Substitutions in a minibinder against a Blastomonas DinB-like protein

The starting design was a 69-residue minibinder that laid two helices against a DinB-like domain-containing protein from an unclassified Blastomonas.

Target sequence: MSRQFDTALALARYHLDTLEDAHCLWRPTERGPHVWHQEDGWRADWPEDESYAAGSPSIGWLCWHMLYWWSMALDHNFGDGALDRHGVIWPGSAEGFRAEFDRLTHAWQTVLADLQRRPDLAQEPVHWPVPGRNRADLAAWVNLELVKNAAEIGVLRFLYASEAEHDRITRAD

Starting design: SRRDRILRRVRVALKEFEREVRSIFDEFVRSGNDNDDELLEALVAADRRLPNRVQIIVDDNDDDDDDDQ

The predicted pose of the binder on its target:
Amino acid sequence: MSRQFDTALALARYHLDTLEDAHCLWRPTERGPHVWHQEDGWRADWPEDESYAAGSPSIGWLCWHMLYWWSMALDHNFGDGALDRHGVIWPGSAEGFRAEFDRLTHAWQTVLADLQRRPDLAQEPVHWPVPGRNRADLAAWVNLELVKNAAEIGVLRFLYASEAEHDRITRAD
Amino acid sequence: SRRDRILRRVRVALKEFEREVRSIFDEFVRSGNDNDDELLEALVAADRRLPNRVQIIVDDNDDDDDDDQ
């Protein structure tokens, strides 16, 4: 369980450790979910449907969404369950995101260590995201989500660079 | 739009990647394989194929890159 997490984390960090603010704020489409600077901080869009029919999310939104689901998983299964999406904030920068991502990583590593010491707790039910599964299933889900979300960010970074190259070539000729 | 066409095909590629990664994790659990190096190699191989697939998608849409009039 913990070994698979370490592997998933290493792959995720490959895509996340070099993120820049410009990657996070680039919008692949005009209508996709994004993060917005408001008077008292940053807010993330909450898409009305889950299909991305309005457009692909930005890297900033994907980063916020990783902070969101991981914070919710920690709070609702191992905390007091009071957290909602409004309590999870995109920290305004790639560096701020990495700081929050690292905080969640350490919190999760503590959870995994506890579950290894207390295997009876691993059979306890999950309350979020899908009630009825056990905490071992949640741990497997986190590994998949990390790899999936980080790879999507990596693809969008590739597109960001490719779009800049495309624009240069078509304008130069 | 060119970007919309690219992103639709990229979404398909990402769904296929998700299925592949799920299969890799499931196989390691099912077989009882706890070799971290083998798991990492499999995940890295899957991840490294994505930029190549995306480049093909981008190249295909460059040939069809036109304004809608």

The binder's first helix ran from target E163 and the P28 loop, past K148 and V147, to Q4. Its second helix returned along target T7, H15, V155 and F158. All structures and outcomes here came from computation, and no affinity was measured. Each mutant was built from and compared with the reference, the best design so far.

The first mutant changed L to A at position 7, which had rested on target P28 and S56, and F to Q at position 28, which had grazed target Q4. It ranked better and became the reference. Binder A7 only brushed the target loop, while Q28 hydrogen-bonded to target Q4, an amide pairing that plausibly helped.

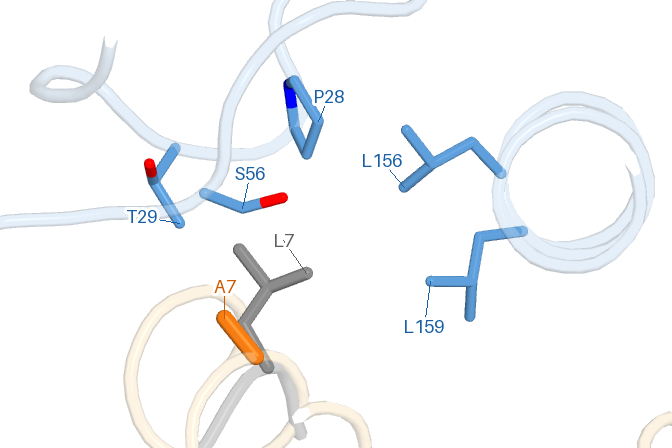
L to A at position 7 near target P28, T29 and S56, with the old side chain gray, the new one orange and target residues blue. Throughout, dashed lines are the polar contacts of just the one model drawn; some don't hold up in repeat predictions, and the text doesn't count them.

Next came E to Y at position 18, L to M at position 40 and V to I at position 58. The old residues had, respectively, salt-bridged target K148, touched T7 and skimmed L159 and S162. The mutant ranked worse. The tyrosine hydrogen-bonded to target E152, but this may not have repaid the lost charge pair.

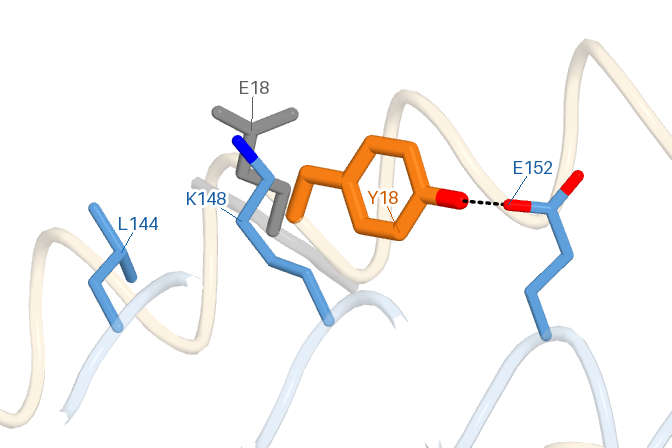
E to Y at position 18 near target K148 and E152.

D to P at position 36 replaced a salt-bridge partner of target R3, while D to E at position 47 replaced a residue that touched target L11 and hydrogen-bonded to H15. The pair was predicted to be very harmful. Proline gave up the bridge, and glutamate kept target H15 but left L11, perhaps being too long for the site.

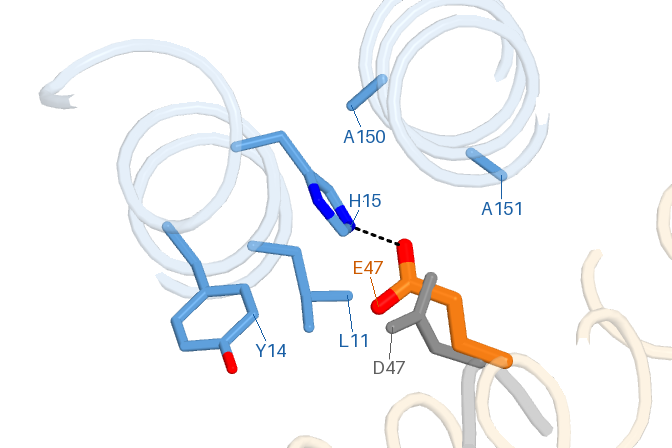
D to E at position 47 near target L11 and H15.

A to L at position 7, beside target T29 and S56, was combined with N to A at position 61, which had no lasting contact. The ranking hardly moved. Leucine again lay against target P28 and S56, suggesting that the earlier gain owed more to binder Q28 than to A7.

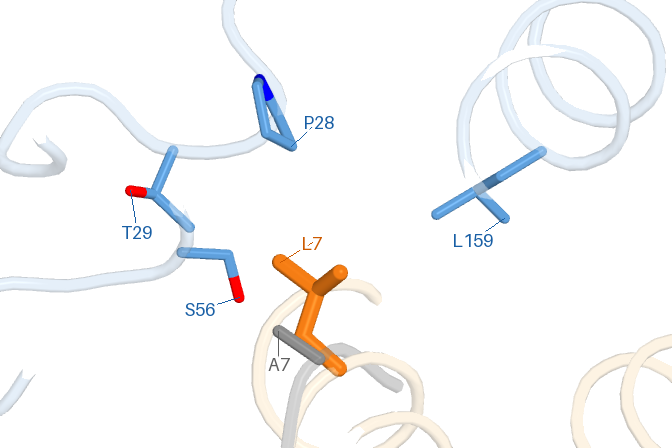
A to L at position 7 near target P28 and S56.

Another mutant carried I to A at position 6, which had touched target L159, D to P at position 36, the partner of target R3, and I to Q at position 56, outside the interface. It ranked far worse. Alanine no longer reached target L159, proline met target R3 without a salt bridge, and binder R2 lost target E163 and H166. The start of the first helix may have loosened.

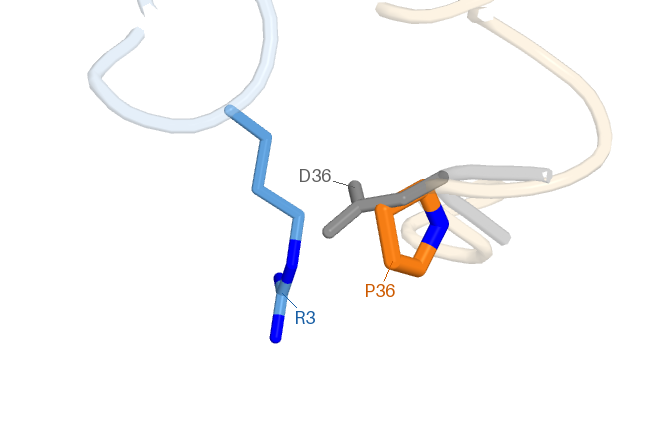
D to P at position 36 near target R3.

R to H at position 2 altered the residue that salt-bridged target E163. With it came D to A at position 4 and V to H at position 29, formerly in light contact with target T29 and Q4. A much weaker binder was expected. It could not be placed reliably, though mostly neutral histidine would probably be a poor partner for glutamate.

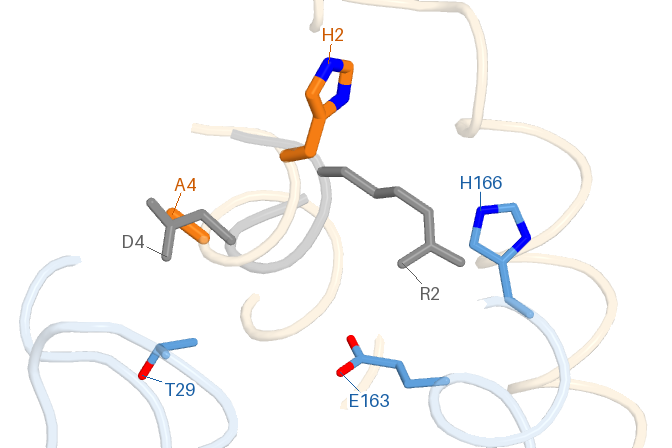
R to H at position 2 and D to A at position 4 near target T29, E163 and H166.

L to Y at position 14, V to R at position 29 and D to Y at position 47 changed residues lying by target E152, Q4 and H15, respectively. This mutant ranked far worse, and its binding geometry was uncertain. Two bulky rings may have crowded the interface.

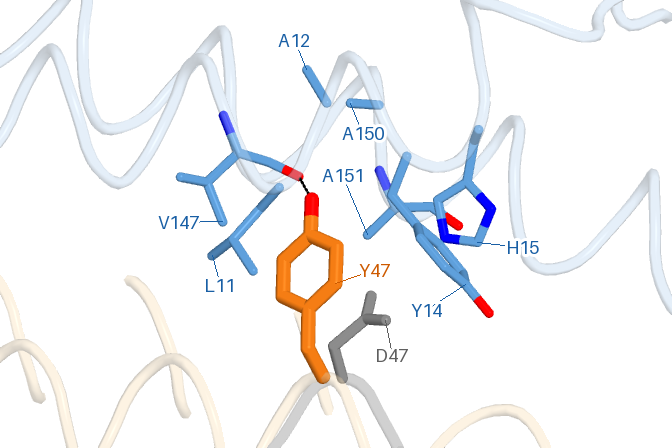
D to Y at position 47 near target L11, Y14 and H15.

R to N at position 11, which had hydrogen-bonded to the backbone of target G55, accompanied D to N at position 47, the partner of target H15. Together they were predicted to be very harmful. Both hydrogen bonds vanished, as did the salt bridge from binder E18 to target K148. Since asparagine matches aspartate in size, charge may have mattered at position 47.

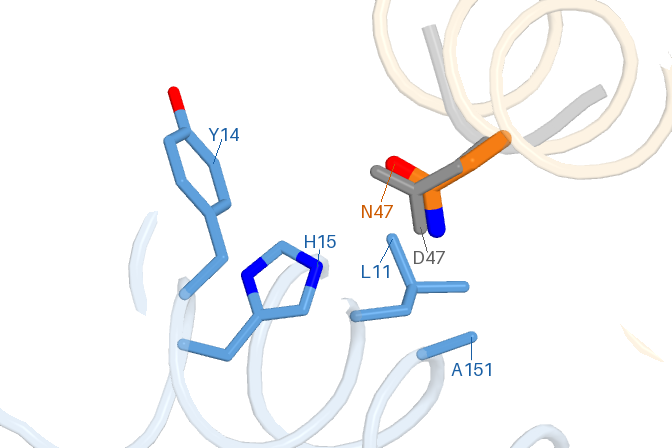
D to N at position 47 near target L11 and H15.

The next mutant combined R to K at position 22, which had touched target L144, F to Y at position 25, which had nestled among target Q4, N143 and V147, and D to G at position 47, opposite target H15. It ranked far worse and gave no trustworthy complex. Glycine's missing side chain or tyrosine's added hydroxyl could have been responsible.

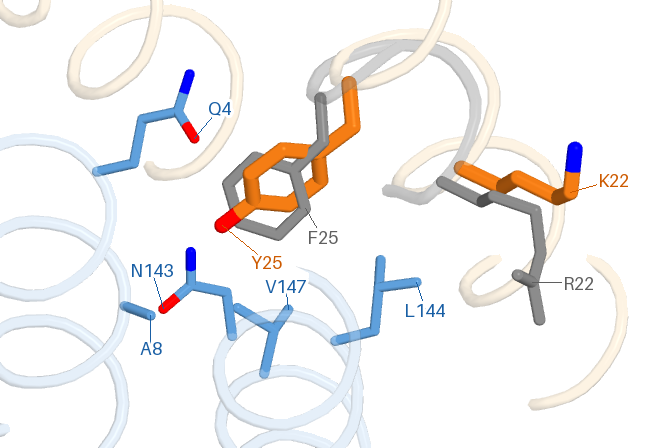
F to Y at position 25 and R to K at position 22 near target Q4, L144 and V147.

E to Q at position 18 and D to N at position 36 neutralized the partners of target K148 and R3, while L to G at position 39 removed a side chain lying on target Q4 and T7. Predicted binding was much weaker. Both salt bridges went, glycine made no stable contact, and binder F25 slipped off target V147. These losses probably added up.

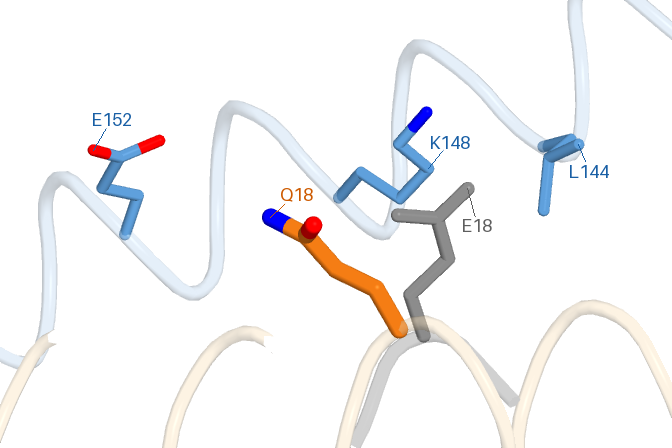
E to Q at position 18 near target K148.

D to E at position 47, by target L11 and H15, was tried again, now with Q to R at position 55, on target F158. The mutant ranked far worse. Arginine still touched target F158, whereas glutamate again kept H15 and lost L11, strengthening the suspicion that its extra length fitted poorly.

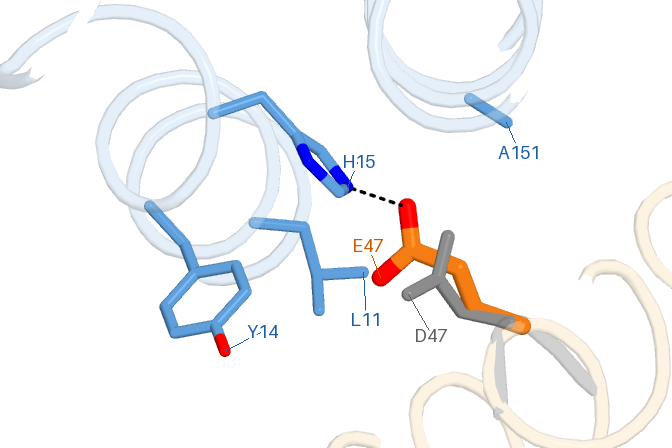
D to E at position 47 near target L11, Y14 and H15.

R to F at position 22 and L to M at position 39 replaced residues resting on target L144 and on target Q4 and T7. These substitutions were predicted to be harmful. Methionine kept both contacts, but phenylalanine only grazed target L144, perhaps because a rigid ring adapted less well than arginine's flexible chain.

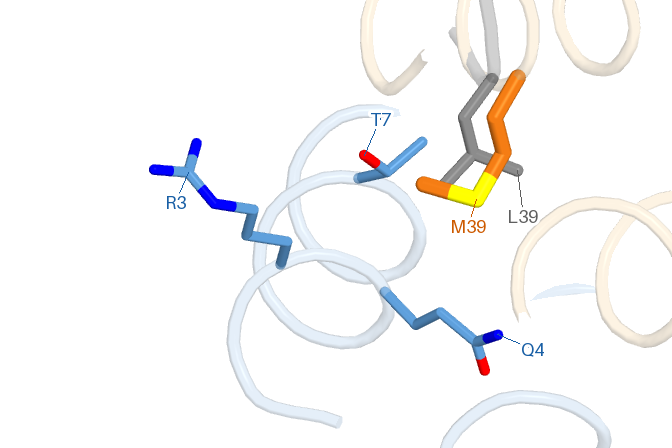
L to M at position 39 near target Q4 and T7.

F to E at position 17, which had covered target V147 and A151, was paired with D to A at position 36, the partner of target R3. The result ranked far worse, with no dependable placement. Putting a charge against that nonpolar patch was a likely cost.

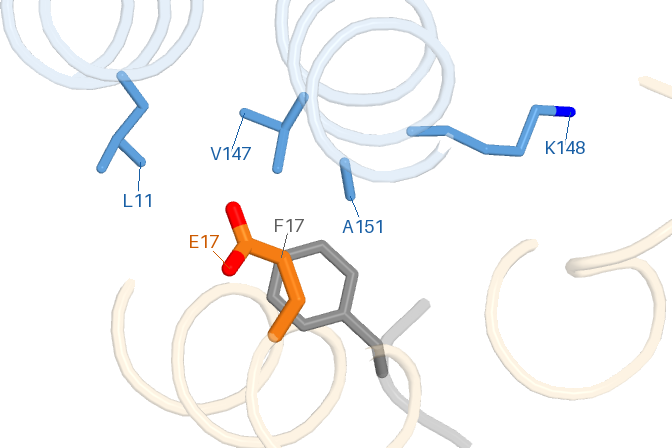
F to E at position 17 near target V147 and A151.

Then came A to P at position 13, outside the interface, D to P at position 36, opposite target R3, and P to F at position 51, which had touched only target F158. This mutant ranked better and became the reference, with all three substitutions carried forward. Binder F51 spread across target H15, G154, V155 and F158, while P13 made no lasting contact and P36 very little. The ring's broader packing probably drove the gain, though it was not tested alone. The salt bridge at position 36 was evidently dispensable here.

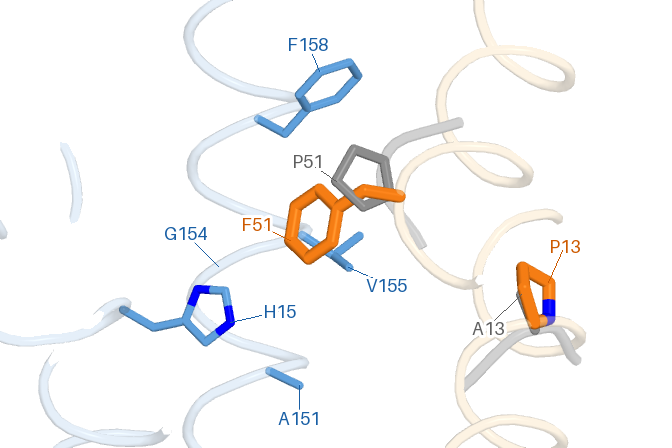
P to F at position 51 and A to P at position 13, with target H15, G154, V155 and F158.

On this new reference, A to L at position 7, R to Y at position 22 and L to I at position 50 changed residues touching target P28, L144 and V155, respectively. A far weaker binder was expected. Leucine added target S56 and L159, and tyrosine kept L144, but isoleucine scarcely reached V155, and binder R2 lost its bonds to target E163 and H166. Isoleucine's different branching may have hurt, although the contacts singled out no cause.

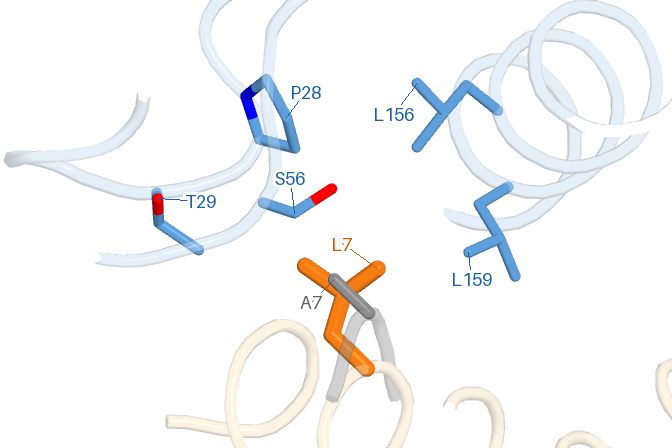
A to L at position 7 near target P28, S56 and L159.

D to E at position 4 and I to V at position 6 altered residues on target T29 and L159, alongside R to Q at position 11, which had touched target Y52 and hydrogen-bonded to S56. The set was predicted to be harmless but no improvement, so the reference stayed. Valine kept target L159, and glutamate hydrogen-bonded to the backbone of target E30. Repulsion from that residue's like charge and glutamine's fainter contacts may have offset the new bond.

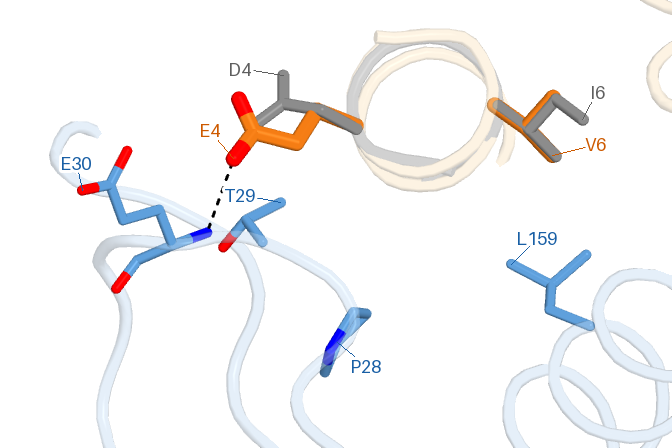
D to E at position 4 and I to V at position 6 near target T29, E30 and L159.

The best design overall carried L to A at position 7, A to P at position 13, F to Q at position 28, D to P at position 36 and P to F at position 51. It ranked better than the start, and its interface was predicted with confidence.

Final design: SRRDRIARRVRVPLKEFEREVRSIFDEQVRSGNDNPDELLEALVAADRRLFNRVQIIVDDNDDDDDDDQ

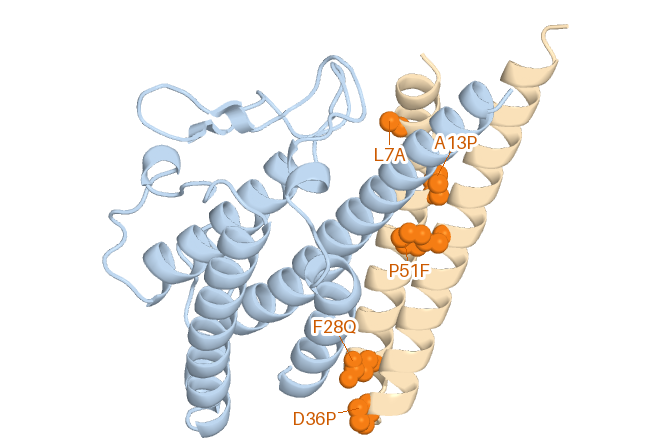
The final complex, with the target pale blue, the binder pale orange and side chains that differ from the start as orange spheres.

Against this target, the predictions favored a nonpolar core: binder F17, V21 and F25 around target V147, L39 on target T7, L50 on target V155, and an aromatic ring at position 51 reaching target H15 and F158. Around it they favored matched polar partners, namely binder R2 with target E163, E18 with target K148, Q28 with target Q4, and the short, acidic D47 with target H15. Positions 7 and 36 tolerated change in some combinations. The changes to avoid were replacing binder D47, neutralizing R2 or E18, charging position 17, stripping the side chain from position 39 and putting a ring at position 22, although each was seen only alongside other substitutions.